The target is cold shock protein CspA from Rhizobium meliloti.

Target sequence: MNSGTVKWFNSTKGFGFIQPDDGATDVFVHASAVERAGMRSLVEGQKVTYDIVRDTKSGKSSADNLRAA

Starting nanobody, numbered sequentially along the chain: QVQLVESGGGLVQAGGSLRLSCAASGFTVSTADMGWYRQAPGKQRELVAAIILGDYTYYGDSVKGRFTISRGNAKNTVYLQMNSLSVEDTAVYYCARYKDLRALILDDYKYIYWGQGTQVTVSS

Predicted starting complex, target first:
């Protein structure tokens, strides 16, 4: 279980970044993960919990299973 | 001082491929947030591709699946491989280094170091 603060989210481009609370590298978040969580969008400064999921085809990591913190 | 020099542009037939290069000096490409933008005549400069936070990549919808951004760390260079080109890809292509990821997220170009640009022309 990871926690962090939404750094930026651009709804037009459909992505943003979460700043982890533990100081780790910023985590990419796609609008599809936001939609899967039942959220309309993310806003800068919003606190969230999330999992880091790796796409095995691309090797890219992103936030998923978002919840409000 | 930050310097970006693009090369590899030129004239190519539709359906063809080109690889653009962006040689960087004044910073290390392997740890930098980089991108490629393009500007066709009479149009606004638009994001084509970005490589950030190490290896995360983003592509504009019109180029996704056809273009690939990558780093050549041994040569301190960023590449844009462009496949399946069409006349709509005709533009000046600019290498970019992000001073701040606000540049990418918010389209705030004052946070970008720009190269001089290289012309790509796709003939039908």
């Amino acid at each position: 279980m990871n926690s962090g603060t939404v750094k930026w989210f651009n709804s037009t481009k459909g992505f943003g970044f979460i700043q982890p609370d533990d100081g780790a590298t910023d985590v990419f978040v796609h609008a599809s993960a936001v939609e899967r969580a039942g959220m309309r969008s993310l806003v800068e400064g919003q606190k969230v919990t999330y999992d880091i999921v790796r796409d095995t085809k691309s090797g890219k990591s992103s936030a998923d299973n978002l919840r409000a913190a | 001082q930050v310097q970006l020099v693009e090369s590899g542009g030129g004239l190519v037939q539709a359906g063809g491929s080109l690889r653009l290069s962006c040689a960087a000096s004044g910073f290390t490409v392997s740890t930098a947030d980089m991108g490629w933008y393009r500007q066709a005549p009479g149009k606004q400069r638009e994001l084509v591709a970005a490589i950030i936070l190490g290896d995360y990549t983003y592509y504009g919808d019109s180029v996704k699946g056809r273009f690939t951004i990558s780093r050549g760390n041994a040569k301190n260079t960023v590449y844009l491989q462009m496949n399946s080109l069409s006349v709509e890809d005709t533009a000046v292509y600019y290498c970019a280094r992000y001073k701040d990821l606000r540049a990418l997220i918010l389209d705030d170009y004052k946070y970008i170091y720009w190269g001089q640009g290289t012309q790509v022309t796709v003939s039908s």

Every structure and outcome here comes from a model's prediction, not from an experiment.

Round 1 makes the change I105L in the binder's CDR3. The starting design, which is the first baseline, has no reliable placement on the target, so I105 has no assignable contacts. Relative to the baseline, I105L is likely detrimental to binding and is dropped. The variant cannot be placed either, leaving the loss unexplained.

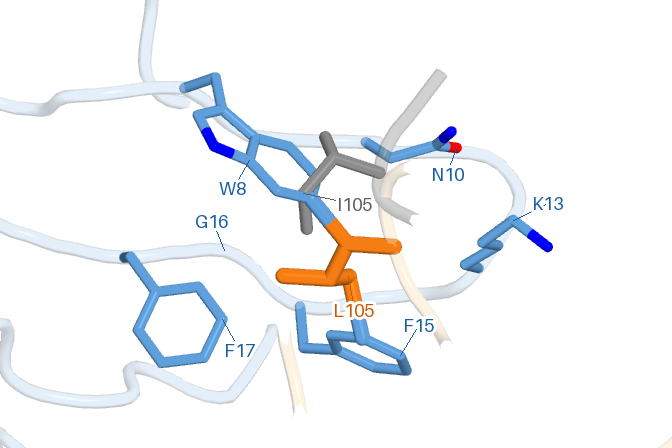
I105L near target W8, N10 and F15, with the old side chain in gray, the new one in orange and target residues in blue. Dashes in these pictures mark polar contacts in a single prediction; the discussion ignores those that don't recur across predictions.

Round 2 tries I52M in CDR2, replacing a branched side chain of unknown contacts with a longer, more flexible one. The change is predicted to make the nanobody bind worse, so I52 stays. There is still no dependable complex from which to read a reason.

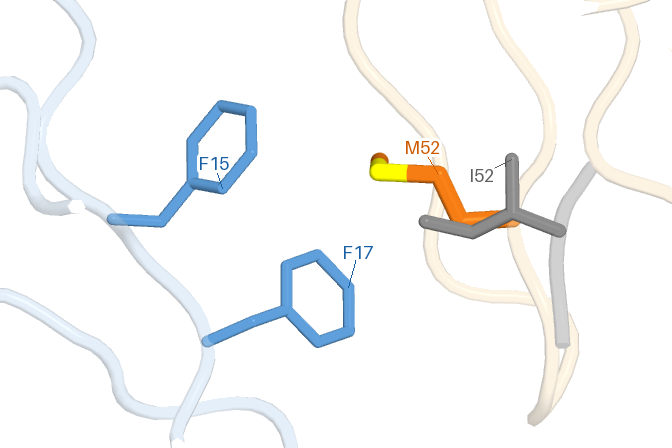
I52M beside target F15 and F17.

Round 3 moves a side-chain branch with L104I in CDR3, where the leucine's partners are also unknown. L104I versus the baseline: predicted binding is about the same. The binder's placement remains uncertain, and L104 is retained.

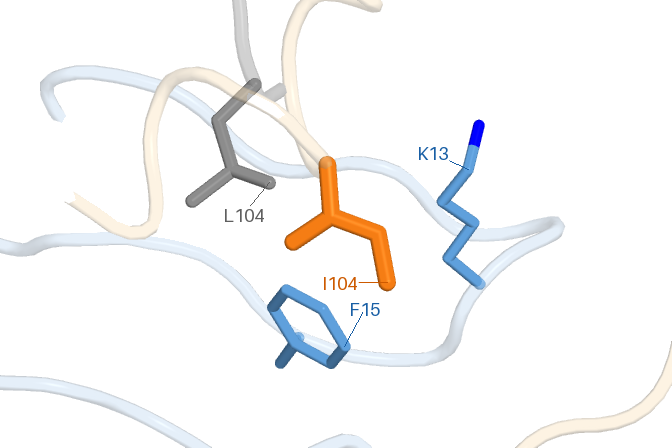
L104I beside target K13 and F15.

Round 4 adds a side chain in CDR2 with G54L; the glycine has no established contacts. This change is likely beneficial for binding and becomes the baseline. A credible complex now appears, with L54 lying against target D55 and K60. Although both are charged, their side chains include carbon segments that leucine can cover, which may help seat the loop.

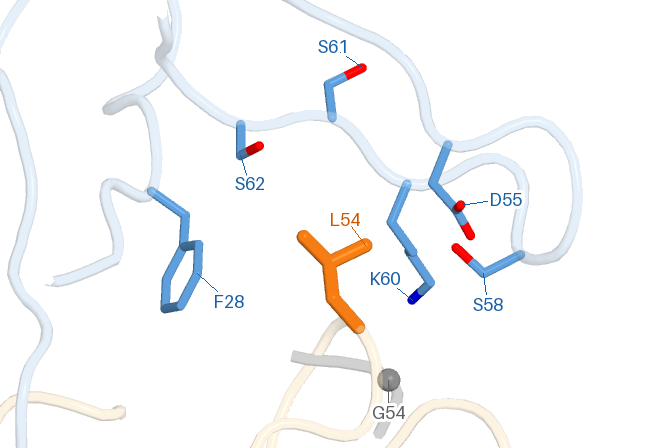
G54L near target F28, D55 and K60, with the old binder laid onto the new pose.

Round 5 tests R102Y in CDR3, where the arginine rests against target W8. The nanobody is predicted to bind better, and Y102 joins L54 in the baseline. Tyrosine keeps W8, reaches target F17 and hydrogen bonds to target D26. Nearby, binder I105 trades its backbone hydrogen bond to target N10 for packing and leaves F17. A ring plausibly fits this aromatic patch better than a flexible, charged chain does.

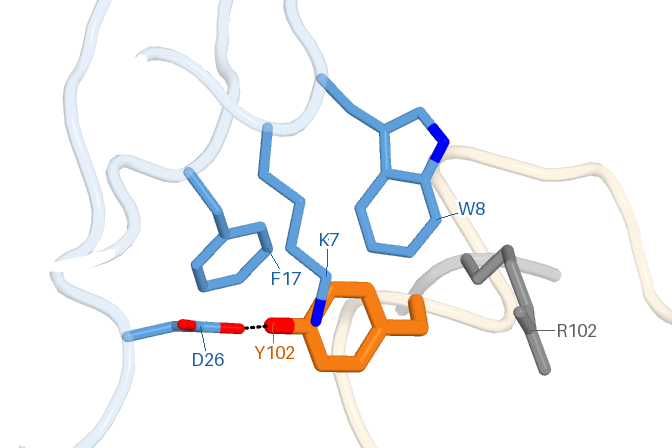
R102Y among target K7, W8, F17 and D26.

Round 6 turns to Y56H in CDR2. The tyrosine lies against target F28 and H30 and hydrogen bonds to target S32. Relative to the baseline, the change is likely very detrimental to binding and is discarded. The binder no longer has a reliable placement. Histidine, smaller and more polar, may be unable to supply either the same packing or the reach to S32.

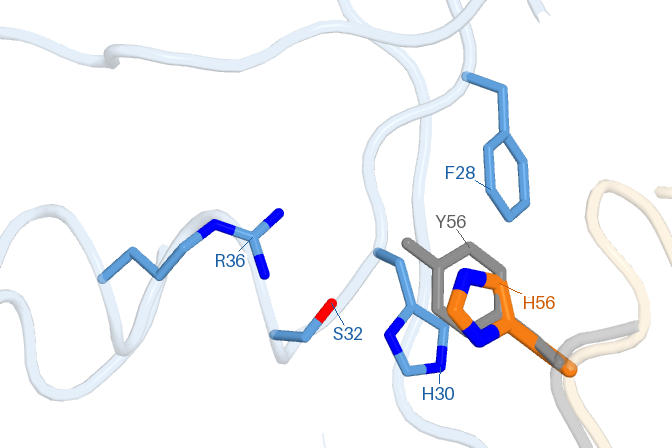
Y56H near target F28, H30 and S32.

Round 7 tries Y56L, replacing the same tyrosine and its contacts with target F28, H30 and S32. The nanobody is expected to bind worse, so Y56 stays. Leucine still touches F28 and H30 but cannot hydrogen bond to S32. Neighbouring contacts rearrange: binder L54 leaves target D55 for F28, binder I52 loses F28, and the backbone bond to target K60 passes from binder T31 to S30. The loss is milder than with histidine, suggesting that nonpolar packing does part of the tyrosine's job.

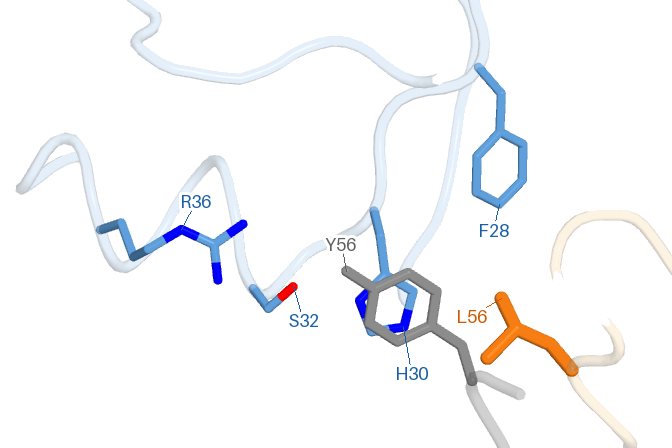
Y56L near target F28, H30 and S32.

Round 8 shortens a CDR3 side chain with L101V. The leucine sits among target F15, F17 and F28. L101V against the baseline gives far worse predicted binding, and L101 is retained. No trustworthy complex remains. Valine is also hydrophobic, but it is shorter and branches nearer the backbone, so it probably cannot fill the space between these rings.

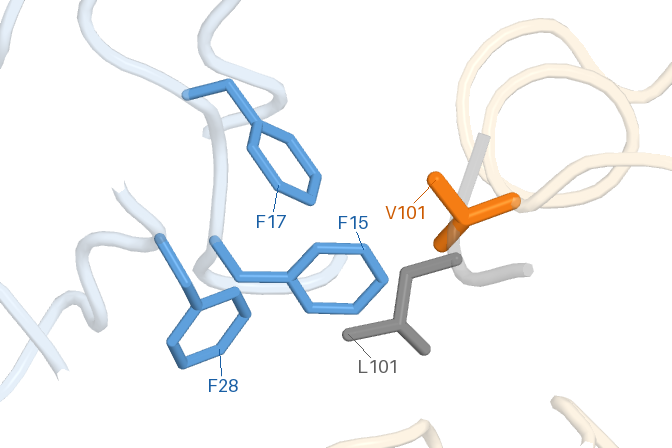
L101V among target F15, F17 and F28.

Round 9 applies L54G, restoring the original glycine where leucine now touches target D55. This is likely to harm binding severely, and the baseline stands. The binder loses its defined placement even with Y102 present. Together with round 4, this suggests that position 54 needs a side chain, whether for contact or to limit the backbone freedom that glycine allows.

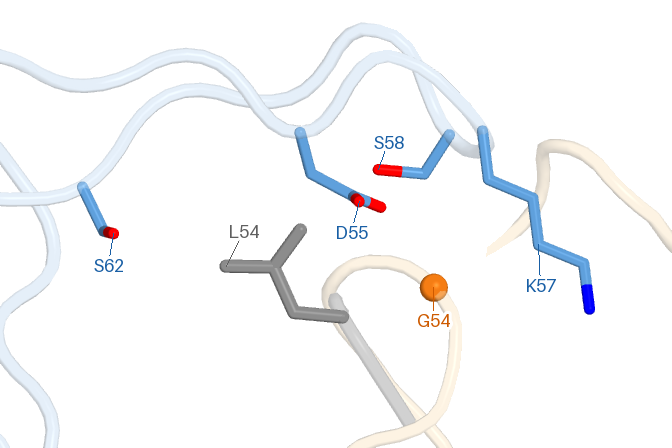
L54G near target D55, K57 and S58.

Round 10 makes the change Y102K, at the tyrosine that contacts target W8 and F17 and hydrogen bonds to D26. It is predicted to weaken the nanobody's binding and is dropped. Lysine keeps only W8. Among other shifts, binder T31 loses its backbone bond to target K60, while binder L47 reaches target K13. Both lysine and arginine trail tyrosine here, consistent with a preference for a ring over a positive charge despite the nearby D26.

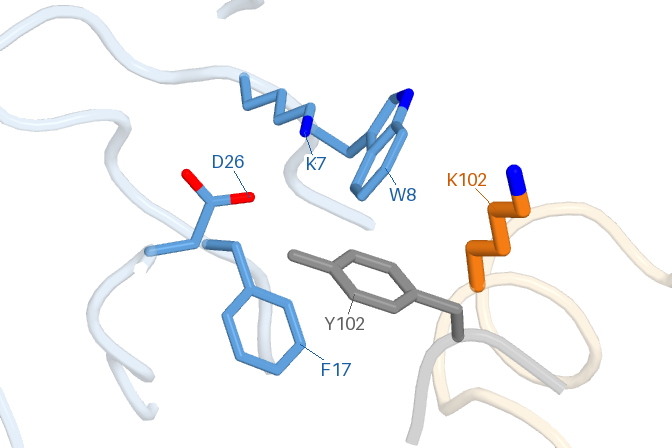
Y102K among target K7, W8, F17 and D26.

Round 11 combines L53Y and L54A in CDR2 with I105S in CDR3. Beforehand, L53 touches target F28 and K60, L54 touches target D55, and I105 lies against target W8, N10 and F15. The combination versus the baseline: better predicted binding, and all three changes carry forward.

Y53 and A54 keep their predecessors' partners. S105 stays against W8, gives up F15 and hydrogen bonds to N10 through both backbone and side chain. Binder Y102 loses target F17 and D26, and binder Y58 loses target T12. Aromatic packing at 53 and polar pairing at 105 could each help, but this round cannot separate their contributions.

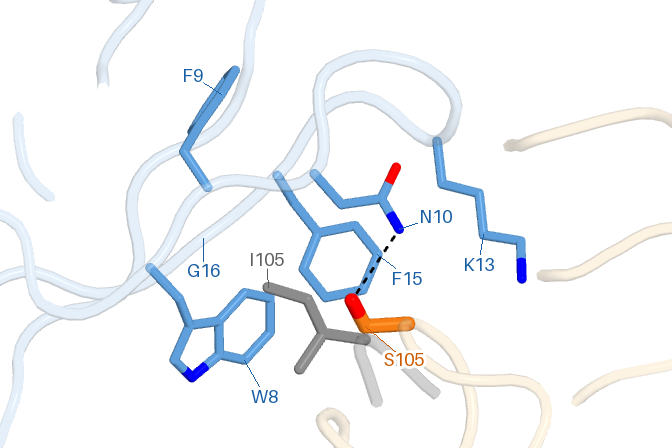
I105S near target W8, N10, K13 and F15.

Round 12 reverses one of those changes with Y53L, removing the ring that meets target F28 and K60. Relative to the new baseline, this is likely very detrimental to binding, so Y53 stays. The variant cannot be placed with confidence. Tyrosine therefore appears important alongside A54 and S105, although leucine supports a defined complex in the earlier setting of L54 and I105.

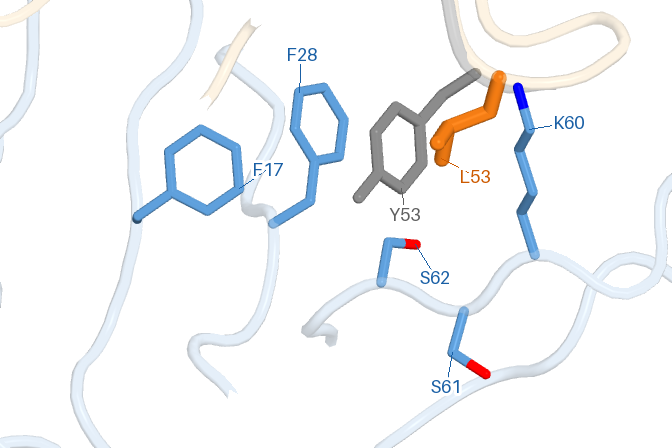
Y53L near target F17, F28 and K60.

Round 13 tests Y53M at the same contact with target F28 and K60. The nanobody is predicted to bind far worse, and the change is discarded. Again no reliable complex emerges. Methionine offers length and hydrophobicity, so the missing feature may be tyrosine's broad, rigid face.

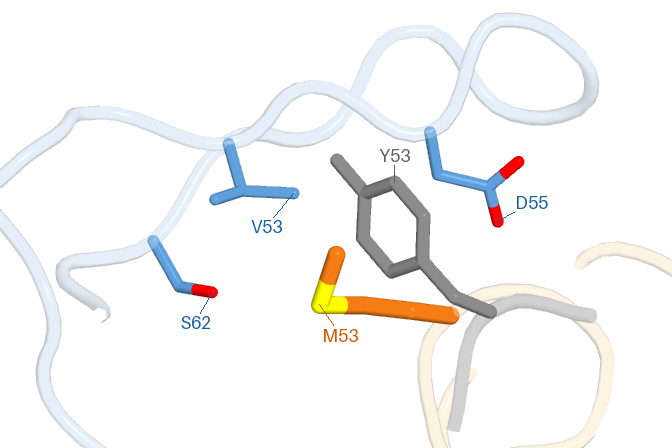
Y53M with target V53, D55 and S62, the old binder laid onto the new pose.

Round 14 introduces L104Y in CDR3. The leucine touches target K13 and F15, and its backbone hydrogen bonds to K13. Set against the baseline, L104Y comes out about equivalent in predicted binding and is not adopted. Tyrosine preserves all those contacts. Elsewhere, the backbone bond to target K60 moves from binder T31 to Y53, and binder I52 leaves target F28. A contact made partly through the backbone may explain the tolerance, which also fits the neutral isoleucine result.

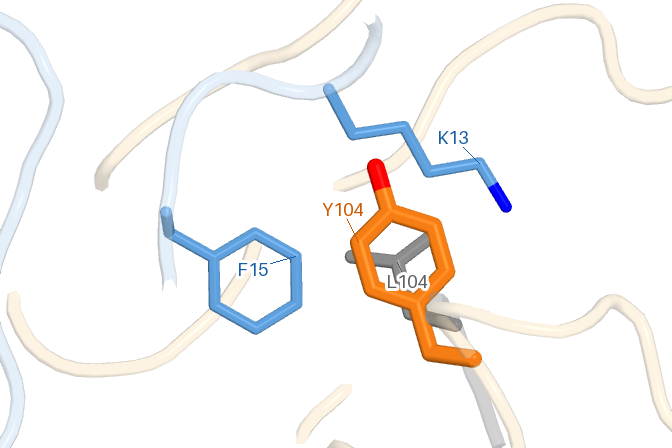
L104Y beside target K13 and F15.

Round 15 tries Y53N, putting a small amide in place of the ring against target F28 and K60. This is likely to be strongly detrimental to binding, and the baseline is unchanged. Asparagine retains both partners and adds a hydrogen bond to the backbone of target S61, but the binder shifts. Its Y56 and Y58 reach target F15, while I52 leaves target F28, A54 leaves target D55 and T31 loses its bond to K60. The new contacts apparently cannot replace the fit that tyrosine supports.

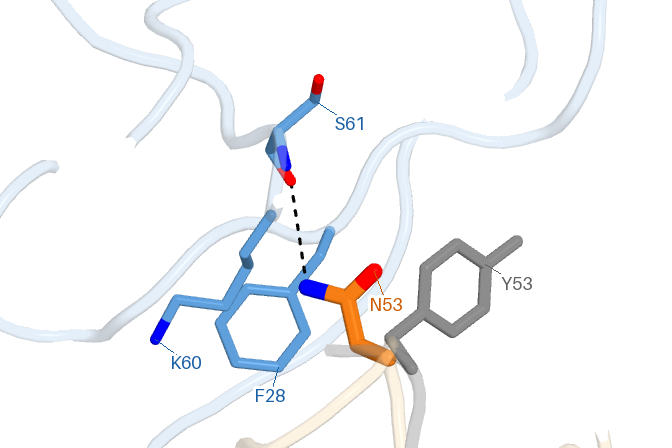
Y53N near target F28, K60 and S61, with the old binder laid onto the new pose.

Round 16 makes the change Y53V, offering target F28 and K60 a short, branched side chain in place of tyrosine. The nanobody is expected to bind far worse, and Y53 is retained. Its placement becomes uncertain, in keeping with the inference that this position needs a large ring.

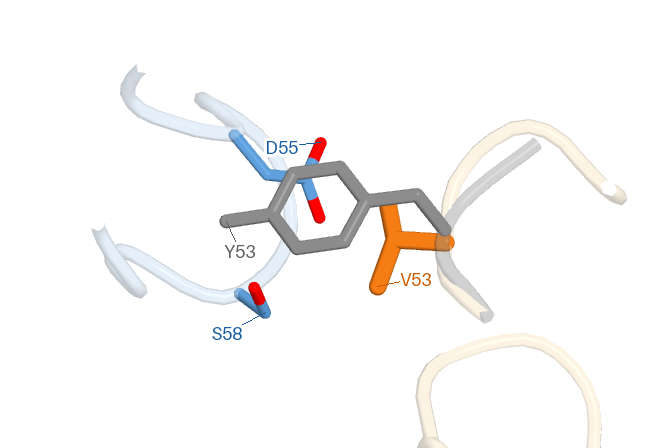
Y53V with target D55 and S58, the old binder laid onto the new pose.

The best design overall is the baseline set in round 11, which differs from the start by L53Y, G54A, R102Y and I105S. Its predicted binding is far better than the starting nanobody's, though confidence in the modelled interface is only moderate.

Final sequence: QVQLVESGGGLVQAGGSLRLSCAASGFTVSTADMGWYRQAPGKQRELVAAIIYADYTYYGDSVKGRFTISRGNAKNTVYLQMNSLSVEDTAVYYCARYKDLYALSLDDYKYIYWGQGTQVTVSS

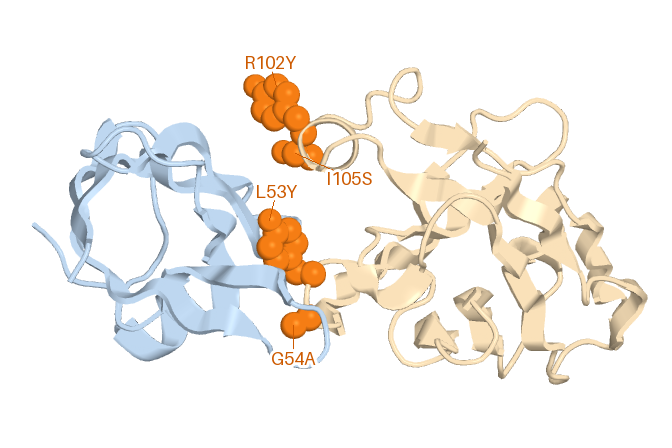
The whole final complex, with the target in pale blue, the binder in pale orange and side chains that differ from the start as orange spheres.

The predictions favor a binder that covers CspA's exposed aromatic strands with CDR2 and CDR3. The positions that carry the interface are Y53 against target F28 and K60, Y56 against target F28 and H30, and L101 among target F15, F17 and F28. They call for tyrosine at 53 and 56 and leucine's reach at 101. Binder I52 adds packing on F15 and F28, and tyrosine is preferred at 102, beside target W8. The hydrogen bonds from Y56 to target S32 and from Y102 to target D26 are absent in the final model, so packing seems the more durable role of these rings.

Around that core, position 54 favors a side chain next to target D55, with leucine and alanine each serving in its own setting. Position 104 accepts leucine or tyrosine with its backbone bonded to target K13. The model also has binder S105 hydrogen bonding to target N10, the binder T31 backbone bonding to target K60, and binder D107 forming a salt bridge with K13, though none of these is tested alone.

The predictions argue against glycine at 54, valine at 101, a positive charge at 102, histidine or leucine at 56, and any of the non-aromatic replacements tried at 53. Methionine at 52 and leucine at 105 are also disfavored, but that evidence comes only from the starting design, whose placement is uncertain.